User: What chemical problem does this site on the Fe-S metabolism associated domain-containing protein from Enterobacterales pose for a minibinder of 82 residues?

Target: MKSITIPDNLIDLFSQCDTLSKKYITIMLQAPAIPPIPDGEKAKELFNCQNVAYVFTRQMDKHTLYFAGDSDSILIKGLMSIMFTCINYPANRDITRYNIARIFQTLGIEKHYEESLPMGLGLVVDEVESALLTAK

Starting binder: QLSEEEELSEEAAEAIYRLVFGDDPSSPVTLDAFREAMMEHFSVEDLQQLAEHLQSASENPDLSEEEIDEAEDEAFKSFLSQ

Computed backbone of the complex, before any changes:
Amino acid sequence: MKSITIPDNLIDLFSQCDTLSKKYITIMLQAPAIPPIPDGEKAKELFNCQNVAYVFTRQMDKHTLYFAGDSDSILIKGLMSIMFTCINYPANRDITRYNIARIFQTLGIEKHYEESLPMGLGLVVDEVESALLTAK
Amino acid sequence: QLSEEEELSEEAAEAIYRLVFGDDPSSPVTLDAFREAMMEHFSVEDLQQLAEHLQSASENPDLSEEEIDEAEDEAFKSFLSQ
């Protein structure tokens, strides 16, 4: 499975985080950088009992999907921001199967990612994987 | 001018920041950016509760550095799951 290229600015940012607490805060502060859902577009609503997330998907060309989103949880929104920034990164355009967990492993935040899956992030991951499968 | 509730939120967010980042000049996050984000997303009660949990962990003389990090992790998990 091909490794996803992670933007250098994210690597630099998380390399400065040496505690779990610093990582939580740094993740949450990525939330404003989430690729925004374009005005007037509808996004798929992904809801569990506690949180909602919105995923917008666009086919940009035959090898490239673009993801945008939102969430009422700043932690989920921060993780989505990191995920979508990596997936949307032009160096990754030919990757059709992702190990999404590897993004968070590389950044040293796999624990935060895994703990967030049952909180609603798992629904986002399922939607992303489904969109990548159907784009072909 | 800040309201009383906004002043308490600002104080709680600053306390959290200082407990997590201290006075480390290499911090990846500024106090201003953190405070703005936390006050936008959380109530004063939630922020005060997190600050109290973080302070309790940091002041416990029986905890190793790894145990403090784990206790703070649990405080964040509880805070973010509400």

Reply: The site is largely helical and mixes nonpolar side chains with hydroxyls and charges of both signs. A binder has to cover the greasy parts while leaving the polar groups access to water or a partner. The structures and binding effects described here are computed, so however reasonable they look, none is a measurement.

User: What does the replacement A33S do in the binder's second helix?

Reply: It is predicted to impair binding. Alanine and serine both only graze the target's Leu29, so the contacts don't explain the loss. Serine's lower preference for helices may contribute.

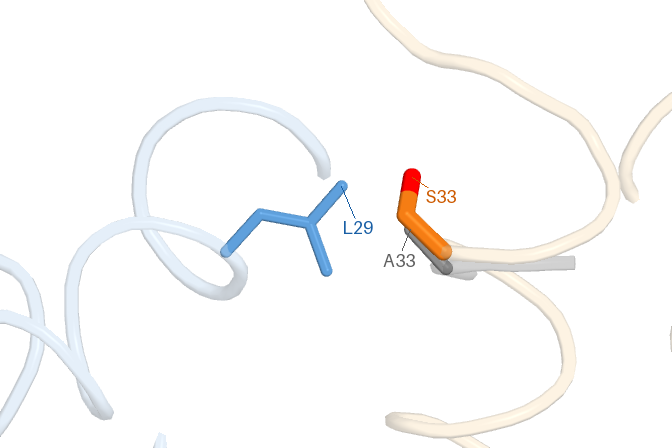
A33S beside the target's Leu29, with the old side chain gray, the new one orange and target residues blue. Only one of the repeated predictions is pictured each time, with dashes for its possible hydrogen bonds; the discussion ignores those that don't recur across predictions.

User: And H41Y, further along that helix?

Reply: This variant is predicted to bind better and becomes the baseline. Tyrosine keeps histidine's packing against the target's Ile74 and adds a hydrogen bond to the target's Lys77. Its longer reach probably lets it serve both, and the gain comes even though the binder's Asp69 loses its contacts with the target's Thr19 and Leu20.

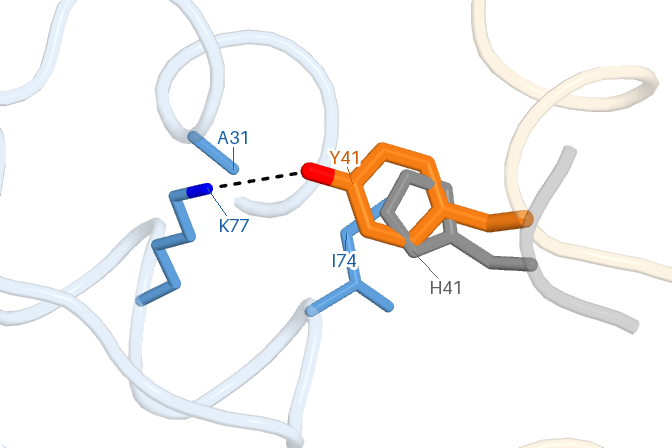
H41Y with the target's Ala31, Ile74 and Lys77.

User: What about F76M, in the fourth helix?

Reply: It is predicted to impair binding severely. The binder's Phe76 lies against the target's Ser21, Tyr24, Ile25 and Met28. With methionine, no reliable placement of the binder emerges, which suggests that the ring is an anchor.

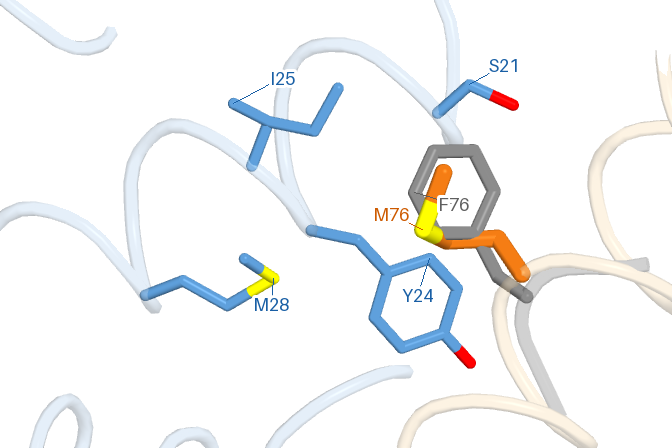
F76M with the target's Ser21, Tyr24, Ile25 and Met28.

User: How does F76V compare with the baseline?

Reply: Valine is predicted to bind far worse, and the binder's position is again uncertain. A short, branched side chain probably cannot span the surface that phenylalanine covers.

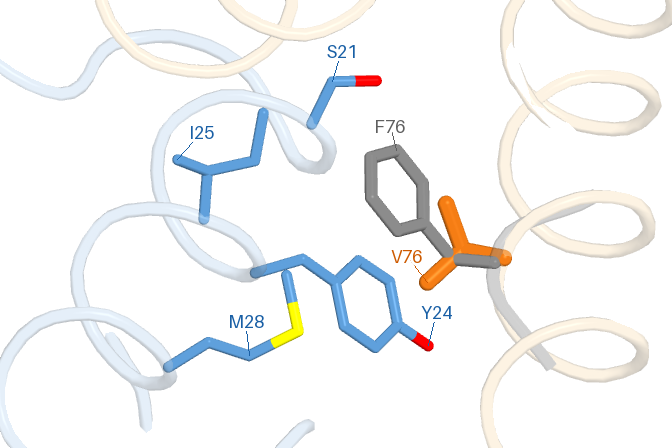
F76V laid onto the baseline's pose, with the target's Ser21, Tyr24, Ile25 and Met28.

User: What happens with P28I, in the loop after the first helix?

Reply: The variant is predicted to bind much worse. Isoleucine touches the target's Leu13 and Gln16 just as proline does, so the contacts offer no explanation. Proline restricts the backbone and may hold this loop in a useful shape.

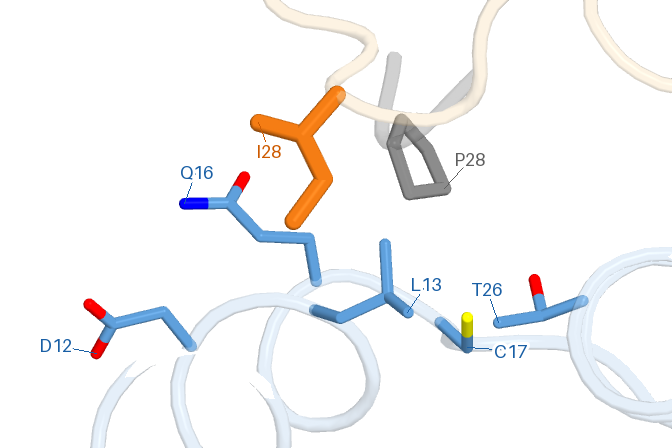
P28I with the target's Leu13, Gln16 and neighbouring residues.

User: And F21L, in the first helix?

Reply: This replacement is predicted to impair binding sharply. Leucine still meets the target's Lys22 and Ile25, but perhaps covers them less well than a flat ring. Elsewhere, the binder's Asp69 regains its contacts with the target's Thr19 and Leu20, while its Asp73 loses a hydrogen bond to the target's Tyr24, hinting at a shifted fit.

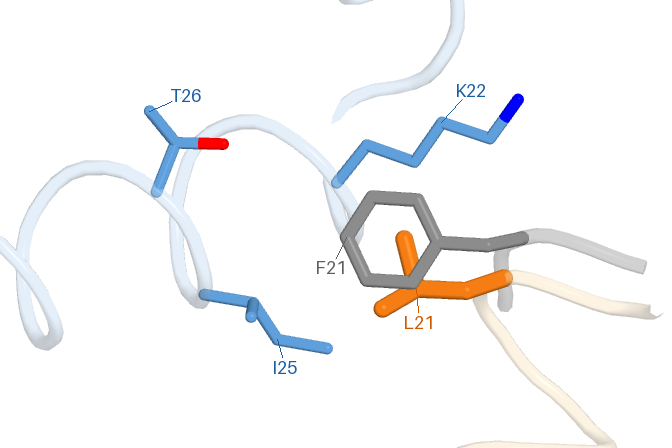
F21L with the target's Lys22, Ile25 and Thr26.

User: What does Y17F do in the same helix?

Reply: It is predicted to improve binding, and it joins H41Y in the baseline. Neither ring makes a lasting contact with the target. Removing the hydroxyl might suit the binder's own packing, but the interface shows no cause.

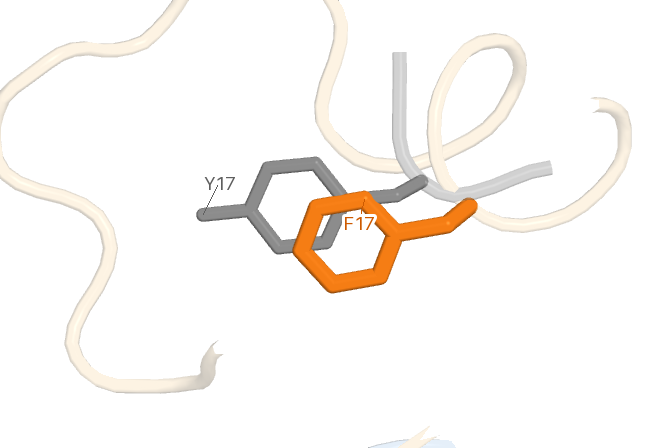
Y17F, with no target residue near enough to draw.

User: What about Y41E?

Reply: Glutamate here is predicted to bind worse. It still rests on the target's Ile74, but the hydrogen bond to the target's Lys77 disappears and no salt bridge takes its place. Tyrosine seems better shaped to cover the isoleucine while reaching the lysine.

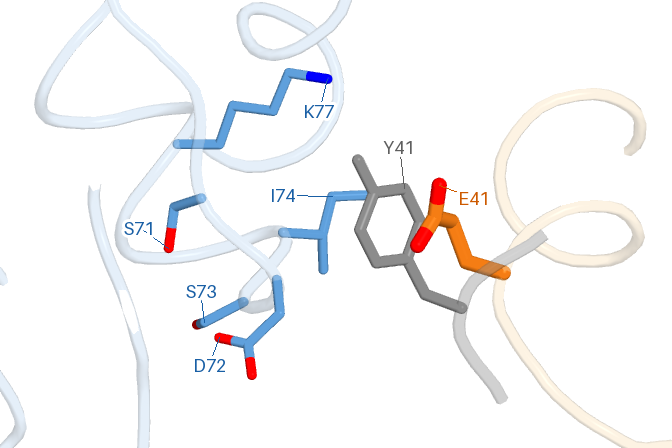
Y41E with the target's Ile74, Lys77 and neighbouring residues.

User: How does A33L fare?

Reply: It is predicted to impair binding. Despite its size, leucine only brushes the target's Leu29, as alanine does. Both a polar and a larger nonpolar replacement lose to alanine, for reasons the contacts leave open.

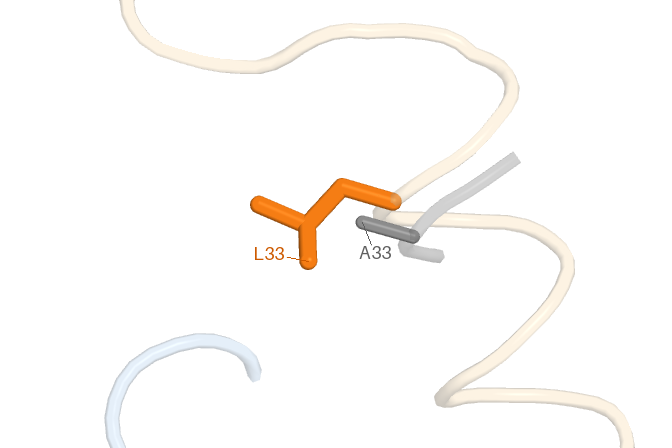
A33L, with no target residue near enough to draw.

User: And A37D, one helical turn along?

Reply: This variant is predicted to bind far worse, with no dependable arrangement of the complex. The binder's Ala37 sits just within reach of the target's Leu29 and Ile74. Aspartate would likely force a charge against these nonpolar residues, losing water without gaining a partner.

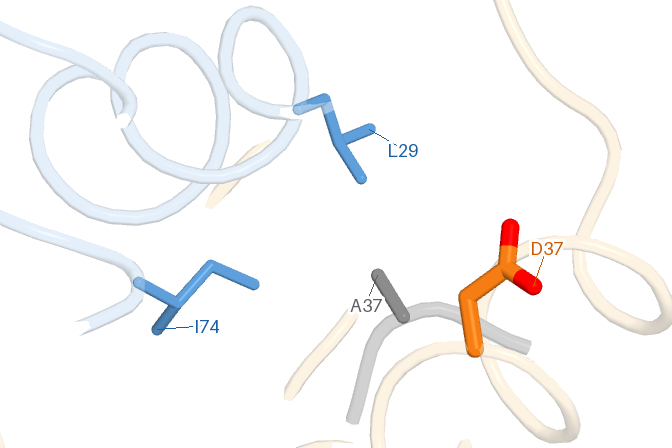
A37D laid onto the baseline's pose, with the target's Leu29 and Ile74.

User: What does V29I do in the binder's loop?

Reply: Isoleucine is predicted to bind worse than valine. It keeps the contact with the target's Leu29 and also reaches the target's Thr26. Touching more is not necessarily fitting better, and the extra carbon may crowd the loop.

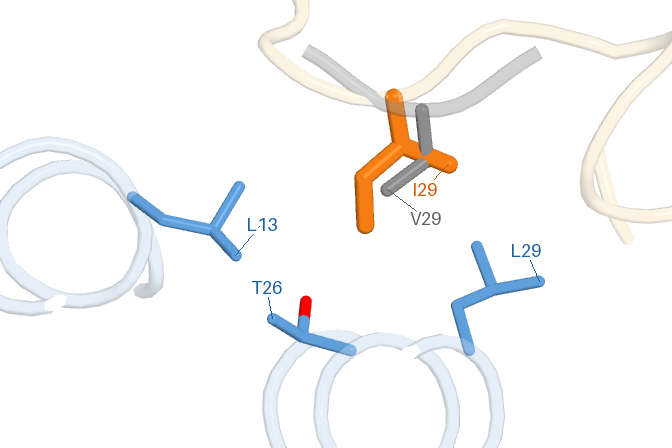
V29I with the target's Leu13, Thr26 and Leu29.

User: What does F76M do now that the baseline includes Y17F?

Reply: Again it is predicted to impair binding greatly. This time the complex can be interpreted: methionine reaches the target's Tyr24 and Ile25 but loses its Ser21. The binder's Asp73 and Lys77 settle against Tyr24, and the hydrogen bond from Asp73 to that tyrosine is gone. The ring may therefore support the polar contacts around it.

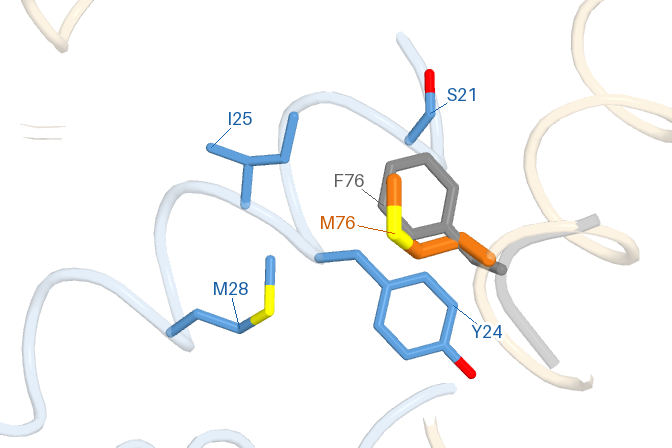
F76M in the design carrying Y17F, with the target's Ser21, Tyr24, Ile25 and Met28.

User: And F21Y?

Reply: It is predicted to bind worse, though the penalty is milder than with leucine. Tyrosine lies against the target's Lys22 and Ile25 as phenylalanine does, and its hydroxyl gains no hydrogen bond to the target. The two replacements together suggest a preference for an aromatic ring without a polar tip.

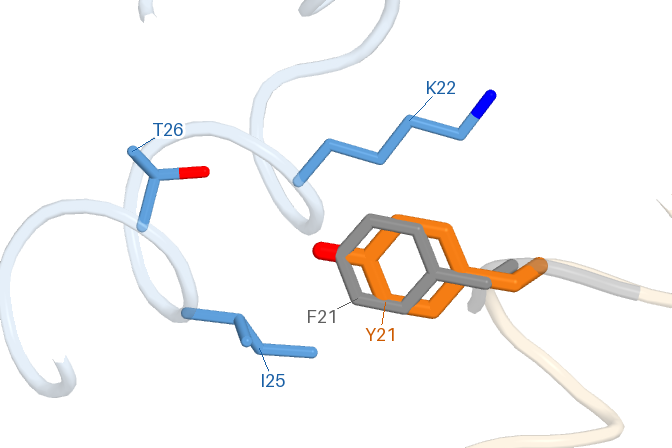
F21Y with the target's Lys22, Ile25 and Thr26.

User: What about M39A, in the second helix?

Reply: The replacement is predicted to improve binding, so the baseline now carries it too. Neither side chain engages the target steadily. Any benefit is presumably indirect, perhaps through alanine's strong preference for helices.

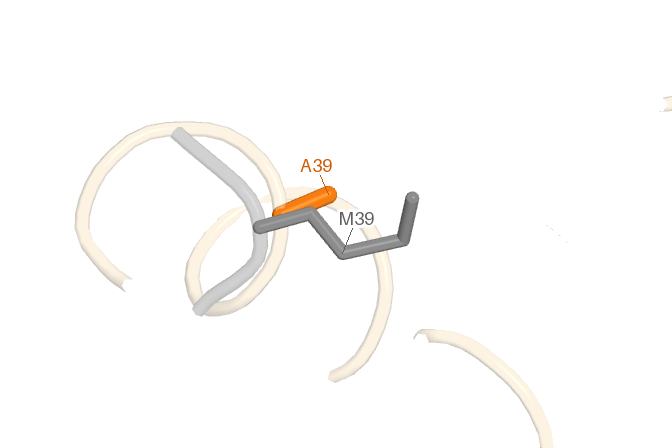
M39A, with no target residue near enough to draw.

User: What happens with K77E, in the binder's fourth helix?

Reply: Reversing this charge is predicted to impair binding. The binder's lysine packs against the target's Glu115 and forms a salt bridge with it, while lying near the target's like-charged Lys111. Glutamate swaps these relationships, pairing with Lys111 and facing repulsion from Glu115, and it loses the packing. The binder's Asp73 already pairs with Lys111 and lies near Glu115, so another acid probably unbalances the cluster.

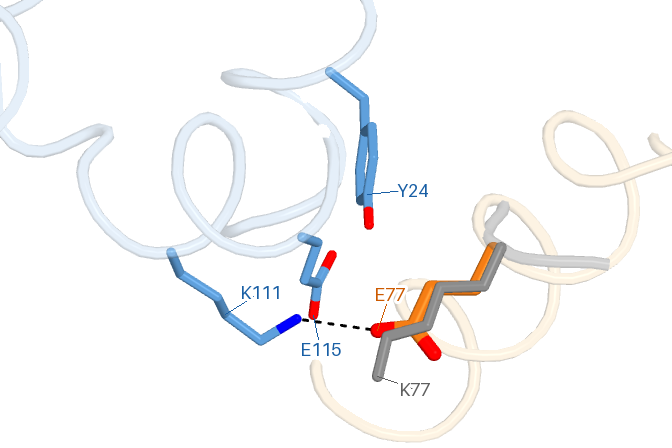
K77E with the target's Tyr24, Lys111 and Glu115.

User: And F76M with M39A also in place?

Reply: It is still predicted to bind much worse. Methionine again misses the target's Ser21, and the binder's Asp73 loses its hydrogen bond to the target's Tyr24. The target's Met28 trades contact with the binder's Met38 for contact with its Leu80, so the surrounding packing seems to shift without compensating.

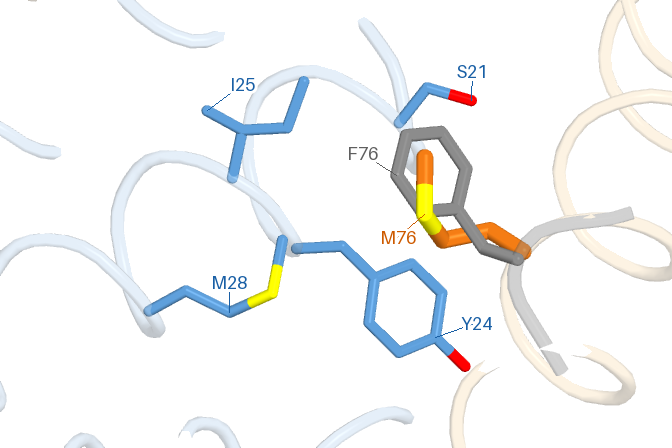
F76M in the design carrying M39A, with the target's Ser21, Tyr24, Ile25 and Met28.

User: How does F76H do?

Reply: Histidine is predicted to impair binding drastically, leaving no trustworthy model of the complex. Its ring is smaller and more polar than phenylalanine's. Taken with methionine and valine, this suggests that the patch around the target's Tyr24 and Ile25 needs a side chain that is broad, flat and nonpolar all at once.

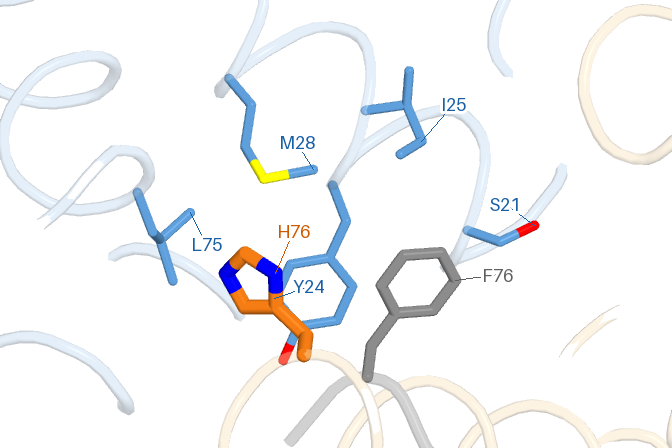
F76H with the target's Ser21, Tyr24, Ile25, Met28 and Leu75.

User: What about V20D, in the first helix?

Reply: The variant is predicted to bind far worse. Aspartate keeps valine's contacts with the target's Ser21, Lys22 and Ile25 and adds a hydrogen bond to Ser21. However, the binder's Glu72 loses its own bond to that serine, and its Val29 loses touch with the target's Thr26. The new bond thus only replaces another, probably at the cost of burying a charge beside Ile25.

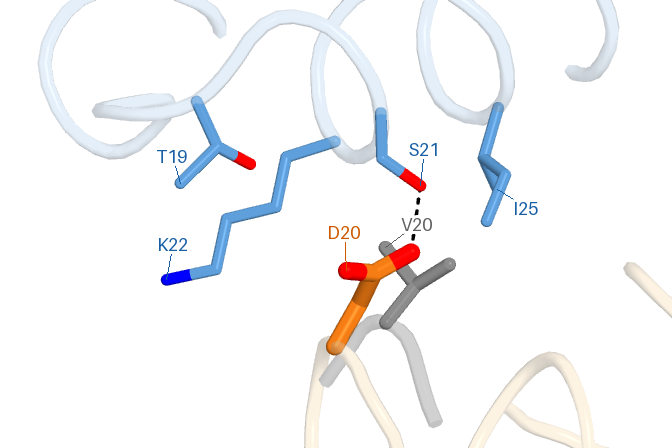
V20D with the target's Thr19, Ser21, Lys22 and Ile25.

User: Which design is best overall?

Reply: The one carrying Y17F, M39A and H41Y, which is predicted to bind far better than the start and has a confidently modelled interface. Of these replacements, only H41Y directly touches the target.

Final binder: QLSEEEELSEEAAEAIFRLVFGDDPSSPVTLDAFREAMAEYFSVEDLQQLAEHLQSASENPDLSEEEIDEAEDEAFKSFLSQ

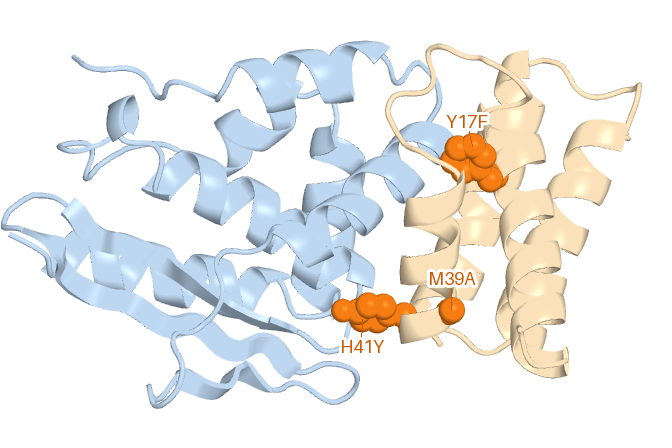
The final complex, with the target pale blue, the binder pale orange and side chains that differ from the start as orange spheres.

User: So what does this target want from a binder?

Reply: The predictions favor nonpolar cover for the target's helix around Tyr24 and Ile25, supplied by the binder's Phe76, Phe21 and Val20. The binder's Phe34, Met38, Phe42 and Leu80 extend the packing, though no variant tests them. The loop does best with Pro28 and Val29, and positions 33 and 37 with alanine. Away from the interface, Phe17 and Ala39 are preferred.

Polar groups are favored where they have suitable partners. The binder's Tyr41 covers the target's Ile74 and bonds to the target's Lys77, while the binder's Lys77 pairs with the target's Glu115. The binder's Glu72 bonds to the target's Ser21, and its Asp73 to the target's Tyr24 and Lys111.

The predictions argue against smaller, more flexible or more polar substitutes for either interface phenylalanine at 21 and 76, against acids at binder positions 20, 37, 41 and 77, and against added bulk at 29 or 33.